Scientist: This site on a Bacillaceae adenosylcobinamide kinase is crowded with charged and polar side chains that water already solvates well. How does an antibody Fv compete for such a surface?

The target is: MQFVTGGAFNGKSKWVKAYNGINEENSLWITAYRQEALPDSLESSNKEMVVLEGLELWVKELLNDHDERSVREKWRALLEKWQLWEKNQKGRKAILIGADITKGIVPATLEERIWRDVTGRVFQDSAAASERVDVIWYGINQKLK

The starting Fv is: VH: EVQLQQSGPVLVKPGASVKISCKASGYTDEYEFMHWVRQSNGKSLEWIGRISIYSGSTSYKHNFKDKASLTVDKSSSTAYMELHSLTSEDSAVYYCARSSHDYWGQGTTLTVSS VL: QAVVTQESALTTSPGETVTLTCRSSTGAVANGGVVNWVQEKPDHLFTGLIAGTTKRVPGVPARFSGSLIGDKAALTITGAQTEDEAIYFCALKSGRNIVFGGGTKLTVL

The two are predicted to dock like this:
Amino acid sequence: MQFVTGGAFNGKSKWVKAYNGINEENSLWITAYRQEALPDSLESSNKEMVVLEGLELWVKELLNDHDERSVREKWRALLEKWQLWEKNQKGRKAILIGADITKGIVPATLEERIWRDVTGRVFQDSAAASERVDVIWYGINQKLK
Amino acid sequence: EVQLQQSGPVLVKPGASVKISCKASGYTDEYEFMHWVRQSNGKSLEWIGRISIYSGSTSYKHNFKDKASLTVDKSSSTAYMELHSLTSEDSAVYYCARSSHDYWGQGTTLTVSS
Amino acid sequence: QAVVTQESALTTSPGETVTLTCRSSTGAVANGGVVNWVQEKPDHLFTGLIAGTTKRVPGVPARFSGSLIGDKAALTITGAQTEDEAIYFCALKSGRNIVFGGGTKLTVL
Repeated sequence: MQFVTGGAFNGKSKWVKAYNGINEENSLWITAYRQEALPDSLESSNKEMVVLEGLELWVKELLNDHDERSVREKWRALLEKWQLWEKNQKGRKAILIGADITKGIVPATLEERIWRDVTGRVFQDSAAASERVDVIWYGINQKLK
Repeated sequence: EVQLQQSGPVLVKPGASVKISCKASGYTDEYEFMHWVRQSNGKSLEWIGRISIYSGSTSYKHNFKDKASLTVDKSSSTAYMELHSLTSEDSAVYYCARSSHDYWGQGTTLTVSS
Repeated sequence: QAVVTQESALTTSPGETVTLTCRSSTGAVANGGVVNWVQEKPDHLFTGLIAGTTKRVPGVPARFSGSLIGDKAALTITGAQTEDEAIYFCALKSGRNIVFGGGTKLTVL
């Protein structure tokens, strides 16, 4: 599993495509930015790589229907399912992309503060579950793991 | 195959308290909130509050804070709503529903009559 | 506190496209959060249709879609069927509260 983070508009998706050699034949790209649903299971994919983009937006959506502790535990359960999908067949890779929303001005509303906090915790859990972690700064990666 | 089974109809006098149950069975998102809603006059829906079955955390509509008390028994996947100091204006059908509103209980008719 | 307004009644015919709307008194629906759509059929049978403003609940027919139109949320039924005759409620998540609209009675003749 690979986790990639960095600020909004820092070129995370472009870097992921180049680093992994991603094309339409070898990957399934699922993005919250096009209102696509967070997949519970990756078993329906016939591609060797699956990209899950916009983790911070899926966290925001989950908070509509779950409290903070529940979002984190649900996310840990999802990470386990995605890791099992990877391990069930050689050559499979799950790639997680999330924008770092923890930097900048403190949010004005309670809901935005909760979202920022939960996203940070979800990113910690995602990084812990991943074999590789990169931060993208202005199109340039920094390998953290 | 998700089912929300509520307790049966209740007839009580003004000033009483009642406890309504909602048992979840089948495949469910055990982390999702359970909501309580009432339908008065057969038309309008009012949101009462929500509870996390996982954590027990609650949130109430402000006018229901002293009227309703939400609890859960996580081991039986059962949510409870206790209604206090009942008046005839509390006569309605009460529903539990999952937070995404995809599954609803069958409703519990509460009649408060002198 | 928000007031959520829906059409009281709409009439359509089988095969037609009909759009139900959901308006918030506090401004654009998109600014207030997300909208769920629920169908009520006779004998208090409630079924969720749309969650998160646009996402069809699994198992709901493809003719149902949710969207934003200007300041309103919308439920569109493309190719209405006679079994779609029902009352339709929207639920707006406003802060930590949920506010239901008054419901739209859809008649299919």

Colleague: We can compare each mutant with the parent, the best design so far. All structures and binding effects here are computed, not measured. Numbering is sequential along each chain, and residues without a heavy-chain or light-chain label are the target's.

Scientist: Heavy-chain E32 lies against D65 and H66, and heavy-chain Y54 against R69, S70 and E73. How does heavy-chain E32N/Y54N look for binding?

Colleague: Poor; predicted binding deteriorates sharply. Heavy-chain N32 only grazes D65 and H66, while heavy-chain N54 just hydrogen-bonds to S70. Heavy-chain D29 also loses its hydrogen bond to H66 and salt bridge with K74. This mutant alone cannot separate the edits.

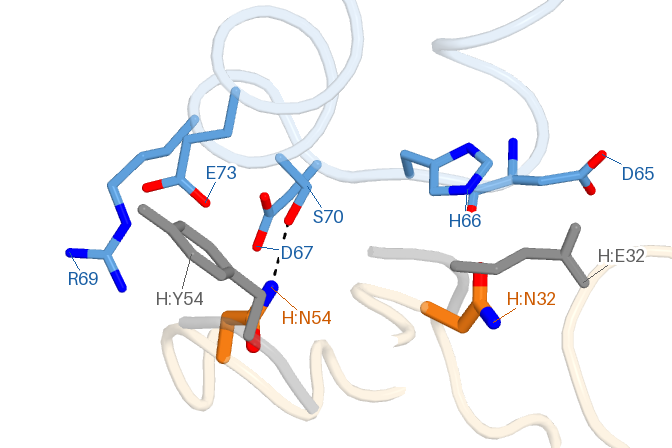
Heavy-chain E32N/Y54N near D65, H66, S70 and E73, with old side chains gray, new ones orange and target residues blue. Dashes in these pictures mark polar contacts in a single prediction; a bond that most other predictions lack is treated as absent in the text.

Scientist: Is binding preserved, improved or reduced with heavy-chain Y54N alone, which removes the ring from R69, S70 and E73?

Colleague: Greatly reduced, in the prediction. The asparagine hardly reaches S70, the pose shifts, and heavy-chain D29 again loses those bonds. The tyrosine's broad face probably seats the antibody against this helix.

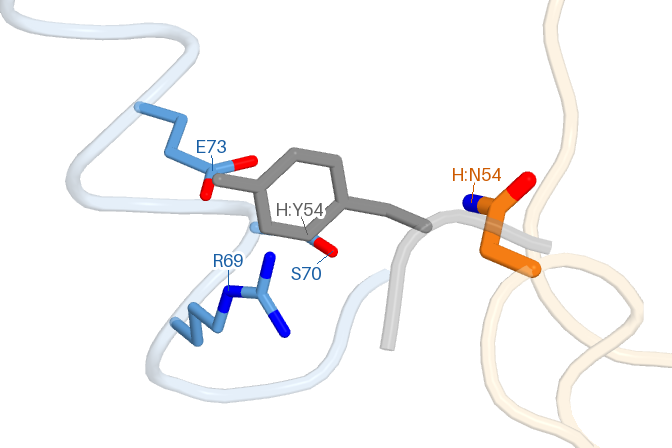
Heavy-chain Y54N with R69, S70 and E73.

Scientist: Heavy-chain F33 rests on D65, H66 and D67, and its backbone hydrogen-bonds to that of D65. Does heavy-chain F33Q bring stronger binding than the parent's?

Colleague: No, modelled binding weakens. Glutamine keeps only the H66 contact. Heavy-chain S57 loses its hydrogen bond to D67, and light-chain K93 its salt bridge with D65. A rigid ring may hold this target loop in register better than a flexible amide.

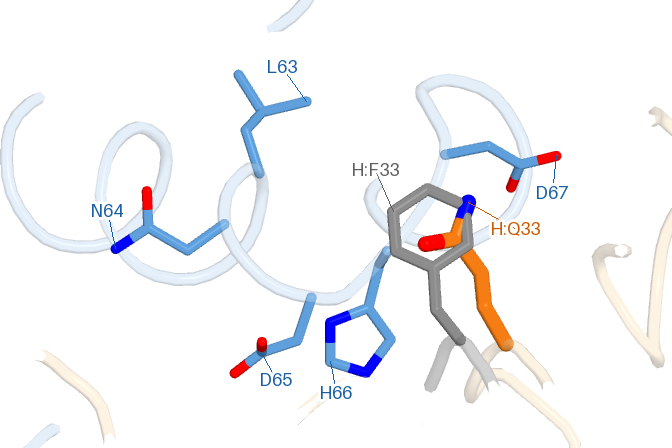
Heavy-chain F33Q beside target residues L63 through D67.

Scientist: Heavy-chain S99 hydrogen-bonds to D65, and light-chain T54 grazes Q35. Should heavy-chain S99G with light-chain T54I bind worse than the parent?

Colleague: No, it is predicted to bind better, and both edits carry forward. Glycine gives up the hydrogen bond, while isoleucine settles against Q35. The larger nonpolar side chain may add useful packing, or glycine may ease crowding near D65; neither edit is tested alone.

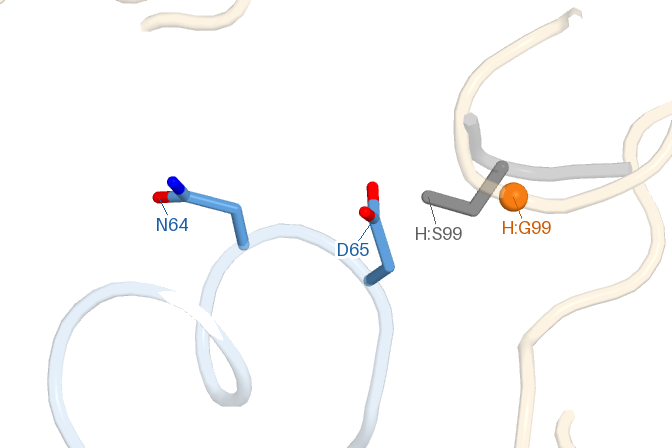
Heavy-chain S99G with N64 and D65.

Scientist: Heavy-chain E32 touches H66 and sits close to the like-charged D65. Does heavy-chain E32A gain or lose affinity?

Colleague: It gains predicted affinity and becomes the parent. Alanine still touches H66 but puts no carboxylate beside D65, which likely relieves repulsion. Asparagine removes that charge too, but in the earlier mutant the loss of heavy-chain Y54 could mask any benefit.

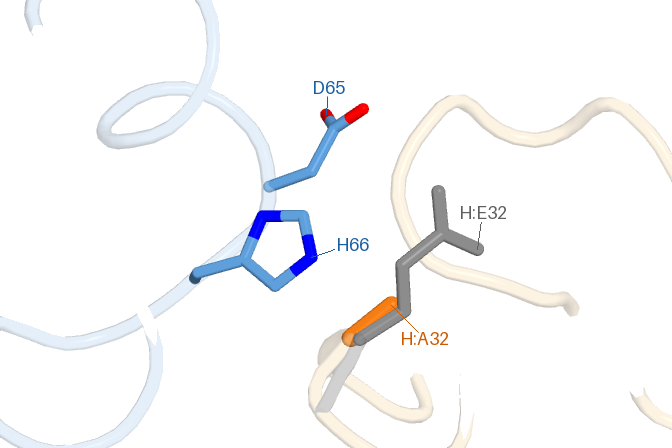
Heavy-chain E32A with D65 and H66.

Scientist: Heavy-chain G99 scarcely meets D65. Is binding gained or reduced with heavy-chain G99E?

Colleague: Computed binding is much reduced. Glutamate presses against D65, and light-chain K93 loses contact with N64. Forcing carboxylates together is probably costly, and the added bulk may be too.

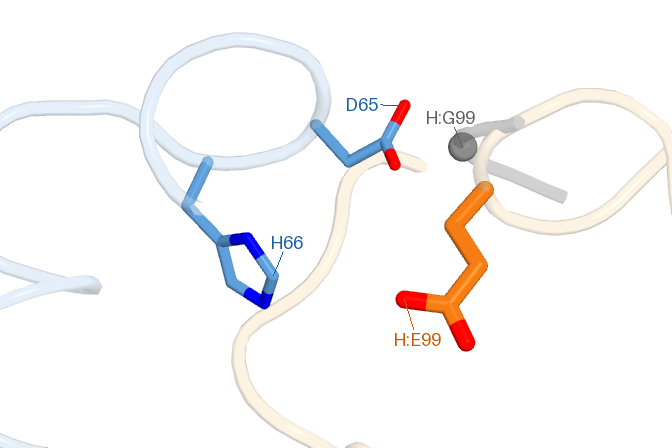
Heavy-chain G99E with D65 and H66.

Scientist: Heavy-chain Y31 covers S70, E73 and K74, heavy-chain Y54 meets S70 and E73, and light-chain R96 brushes I114. How does heavy-chain Y31Q/Y54K with light-chain R96S look?

Colleague: Very poor for predicted binding. No reliable pose emerges, so there are no new contacts to interpret. Removing both rings from the helix is a plausible cause, though unproven.

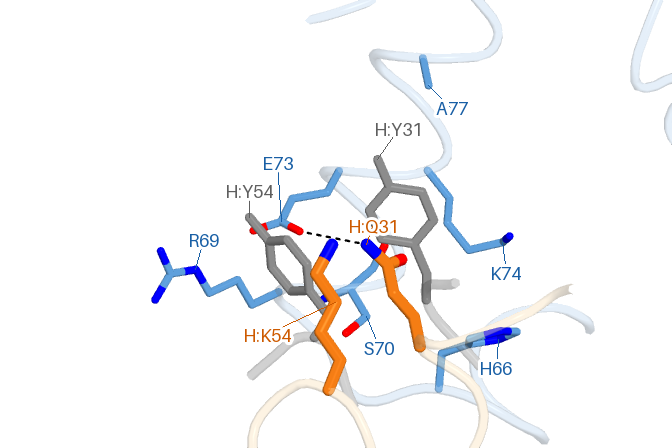
Heavy-chain Y31Q/Y54K with R69, S70, E73 and K74.

Scientist: Heavy-chain S100 has only marginal contact with D65. Is binding preserved, improved or reduced following heavy-chain S100Y?

Colleague: Roughly preserved, by prediction, so the parent stays. Tyrosine leans on D65 and makes a backbone hydrogen bond to it, and heavy-chain H35 bonds to D65 too. The contacts don't explain why nothing is gained.

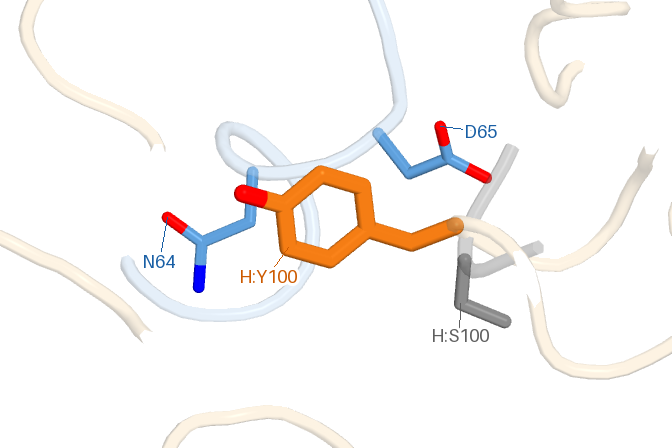
Heavy-chain S100Y with N64 and D65.

Scientist: Heavy-chain Y31 lies along S70, E73 and K74. Does heavy-chain Y31P strengthen binding?

Colleague: No, modelled binding weakens greatly. Proline touches only H66. Heavy-chain D29 loses its bonds to H66 and K74, and heavy-chain S52 its bond to S70. Besides removing the aromatic face, proline restricts the backbone and may distort this loop, CDR-H1.

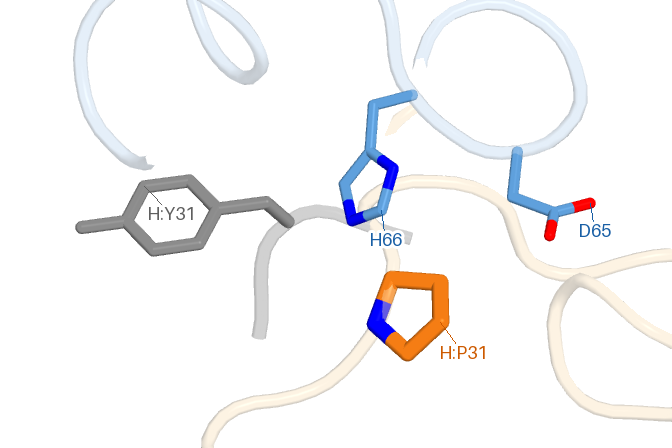
Heavy-chain Y31P with D65 and H66, the old binder laid onto the new pose.

Scientist: Besides that tyrosine on the helix, heavy-chain S52 hydrogen-bonds to D67 and S70, and the light-chain G95 backbone to E111. Should heavy-chain Y31H/S52N with light-chain G95R bind worse than the parent?

Colleague: Yes, far worse, according to the prediction. The antibody cannot be placed with confidence. Each edit alters a residue in contact with the target, so the blame cannot be assigned.

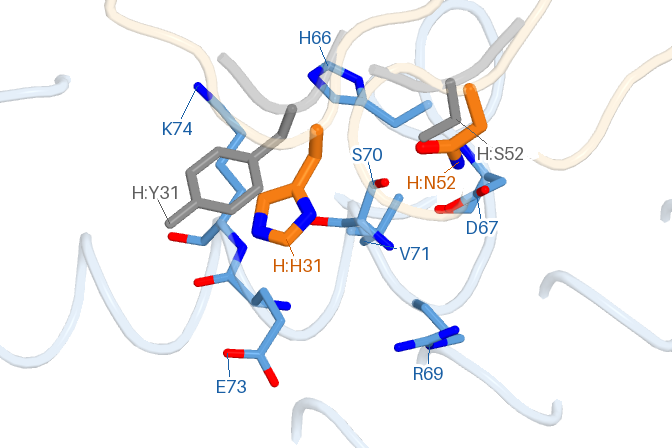
Heavy-chain Y31H/S52N laid onto the parent's pose, near D67, S70, E73 and K74.

Scientist: Heavy-chain Y31D/S100R puts charges where tyrosine meets S70, E73 and K74 and where serine skims D65. Does it gain or lose affinity?

Colleague: It loses a great deal of predicted affinity. Aspartate forms a salt bridge with K74 and arginine with D65, but the ring's packing disappears, as do hydrogen bonds to S70, D67 and E111. Salt bridges must pay for displacing water, and these apparently cannot cover the losses.

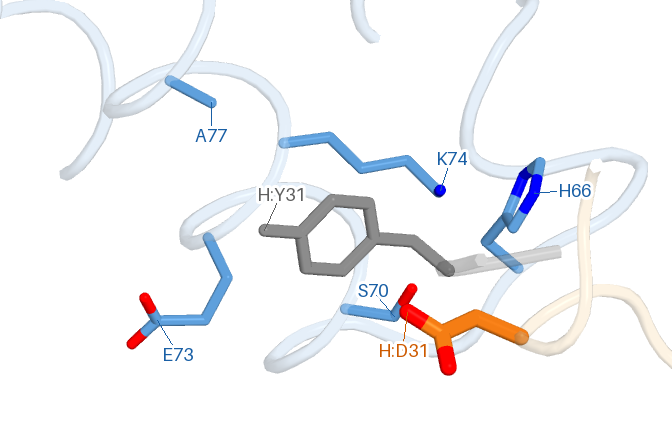
Heavy-chain Y31D with S70, E73 and K74.

Scientist: Heavy-chain D29 bonds to H66 and K74, heavy-chain Y54 rests on S70 and E73, and light-chain V34 on N64. Is binding gained or reduced with heavy-chain D29S/Y54D plus light-chain V34A?

Colleague: Sharply reduced, as modelled. Serine hardly reaches H66, and alanine hardly reaches N64. The new aspartate hydrogen-bonds to S70, but heavy-chain Y31 comes off E73 and K74. As with asparagine, a short polar group seems a poor substitute for heavy-chain Y54, though the other edits may contribute.

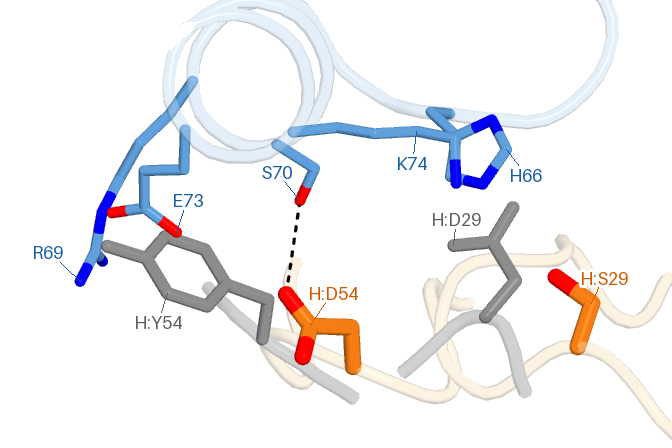
Heavy-chain D29S/Y54D with H66, S70, E73 and K74.

Scientist: How does heavy-chain Y31H look by itself, replacing the tyrosine on S70, E73 and K74?

Colleague: Poor; predicted binding deteriorates. Histidine touches S70 and makes a backbone hydrogen bond to it, but no longer covers E73 and K74. Its smaller, more polar ring probably spans too little of the helix.

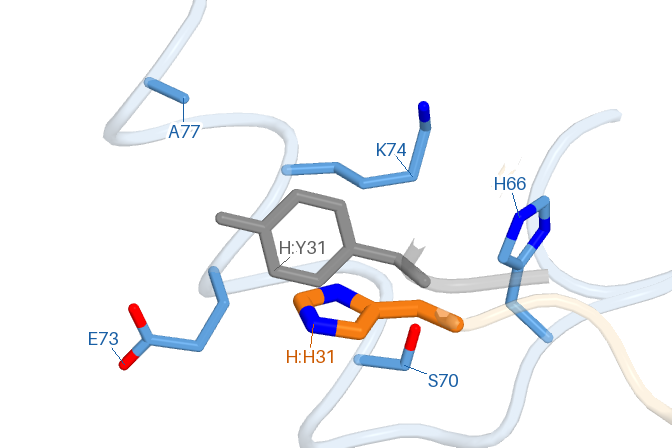
Heavy-chain Y31H with S70, E73 and K74.

Scientist: Heavy-chain Y31 has those same helix contacts, heavy-chain S100 grazes D65, and light-chain K55 forms a salt bridge with E61. Is binding preserved, improved or reduced following heavy-chain Y31W/S100N with light-chain K55R?

Colleague: Improved, in the prediction, and this becomes the parent. Tryptophan covers S70, E73 and K74, extends to A77 and makes a backbone hydrogen bond to S70. Asparagine hydrogen-bonds to D65. Arginine keeps the E61 bridge, lies against A37 and hydrogen-bonds to the backbone of Q35 and E36. A broader ring and the extra donors of a guanidinium group could both help, but no edit is isolated.

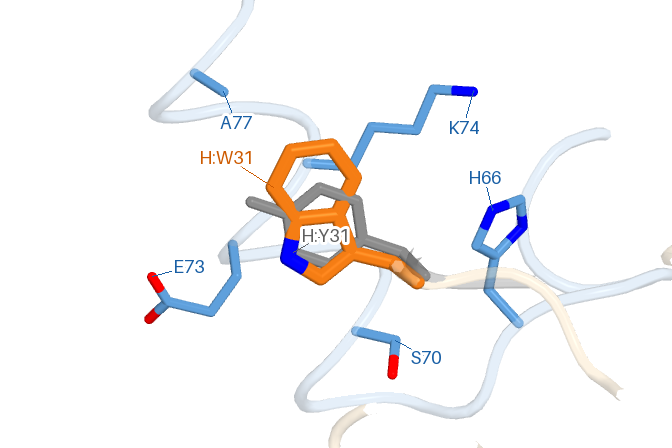
Heavy-chain Y31W with S70, E73, K74 and A77.

Scientist: Light-chain S94 only skims E111, as light-chain R96 does I114. Does light-chain S94T/R96Y bring stronger binding?

Colleague: No; expected binding roughly matches that of the parent, which stays. Both replacements remain at the fringe of the interface, probably too loosely engaged to matter.

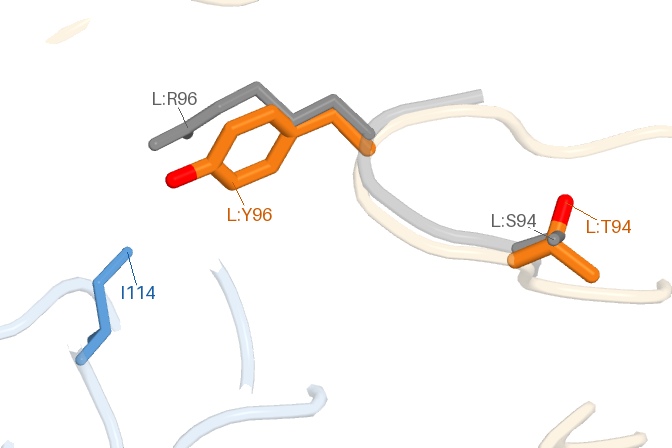
Light-chain S94T/R96Y with I114.

Scientist: Heavy-chain D29 holds H66 and K74, while heavy-chain G99 just brushes D65. Should heavy-chain D29Q/G99R bind worse than the parent?

Colleague: Yes, it is predicted to bind far worse. Glutamine finds no stable contact. Arginine lies against D65 without a salt bridge, while heavy-chain N100 loses its hydrogen bond to D65 and heavy-chain S57 its bond to D67. Both the lost K74 pairing and crowding near D65 may contribute.

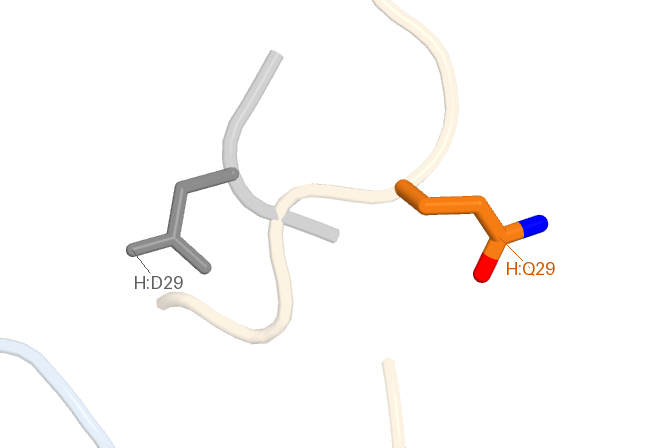
Heavy-chain D29Q, with the old binder laid onto the new pose.

Scientist: Which design comes out best overall?

Colleague: The one carrying heavy-chain Y31W/E32A/S99G/S100N and light-chain T54I/K55R. It is predicted to bind far better than the start, with a confidently modelled interface.

Its sequence is: VH: EVQLQQSGPVLVKPGASVKISCKASGYTDEWAFMHWVRQSNGKSLEWIGRISIYSGSTSYKHNFKDKASLTVDKSSSTAYMELHSLTSEDSAVYYCARGNHDYWGQGTTLTVSS VL: QAVVTQESALTTSPGETVTLTCRSSTGAVANGGVVNWVQEKPDHLFTGLIAGTIRRVPGVPARFSGSLIGDKAALTITGAQTEDEAIYFCALKSGRNIVFGGGTKLTVL

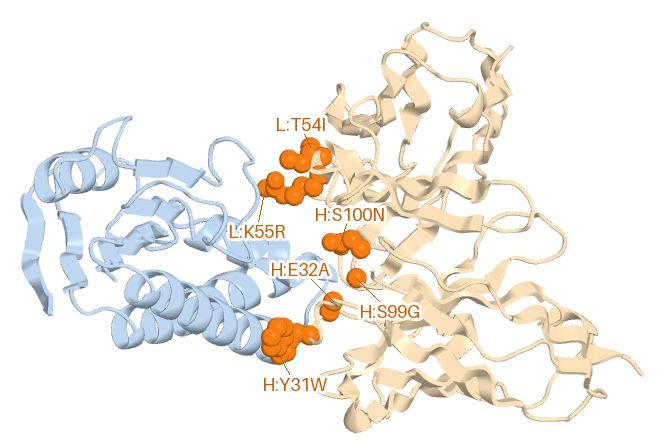
The final complex, with the target pale blue, the binder pale orange and side chains that differ from the start as orange spheres.

Scientist: So what does this target want from a binder?

Colleague: The predictions favor broad aromatic side chains: heavy-chain W31 and Y54 on the helix from R69 to A77, and heavy-chain F33 on the loop from D65 to D67. Around them, the best design keeps heavy-chain D29 paired with H66 and K74, and the hydroxyls of heavy-chain S52, S55 and S57 bonded to D67.

Near D65, they favor a small, uncharged residue at heavy-chain position 32. Heavy-chain G99 and N100 also suit that region, as light-chain I54 suits Q35 and light-chain R55 suits E61, though their support comes from combined edits. They argue against placing acids beside D65, putting proline at heavy-chain position 31, or trading the rings for smaller polar groups, even when a new hydrogen bond or salt bridge appears.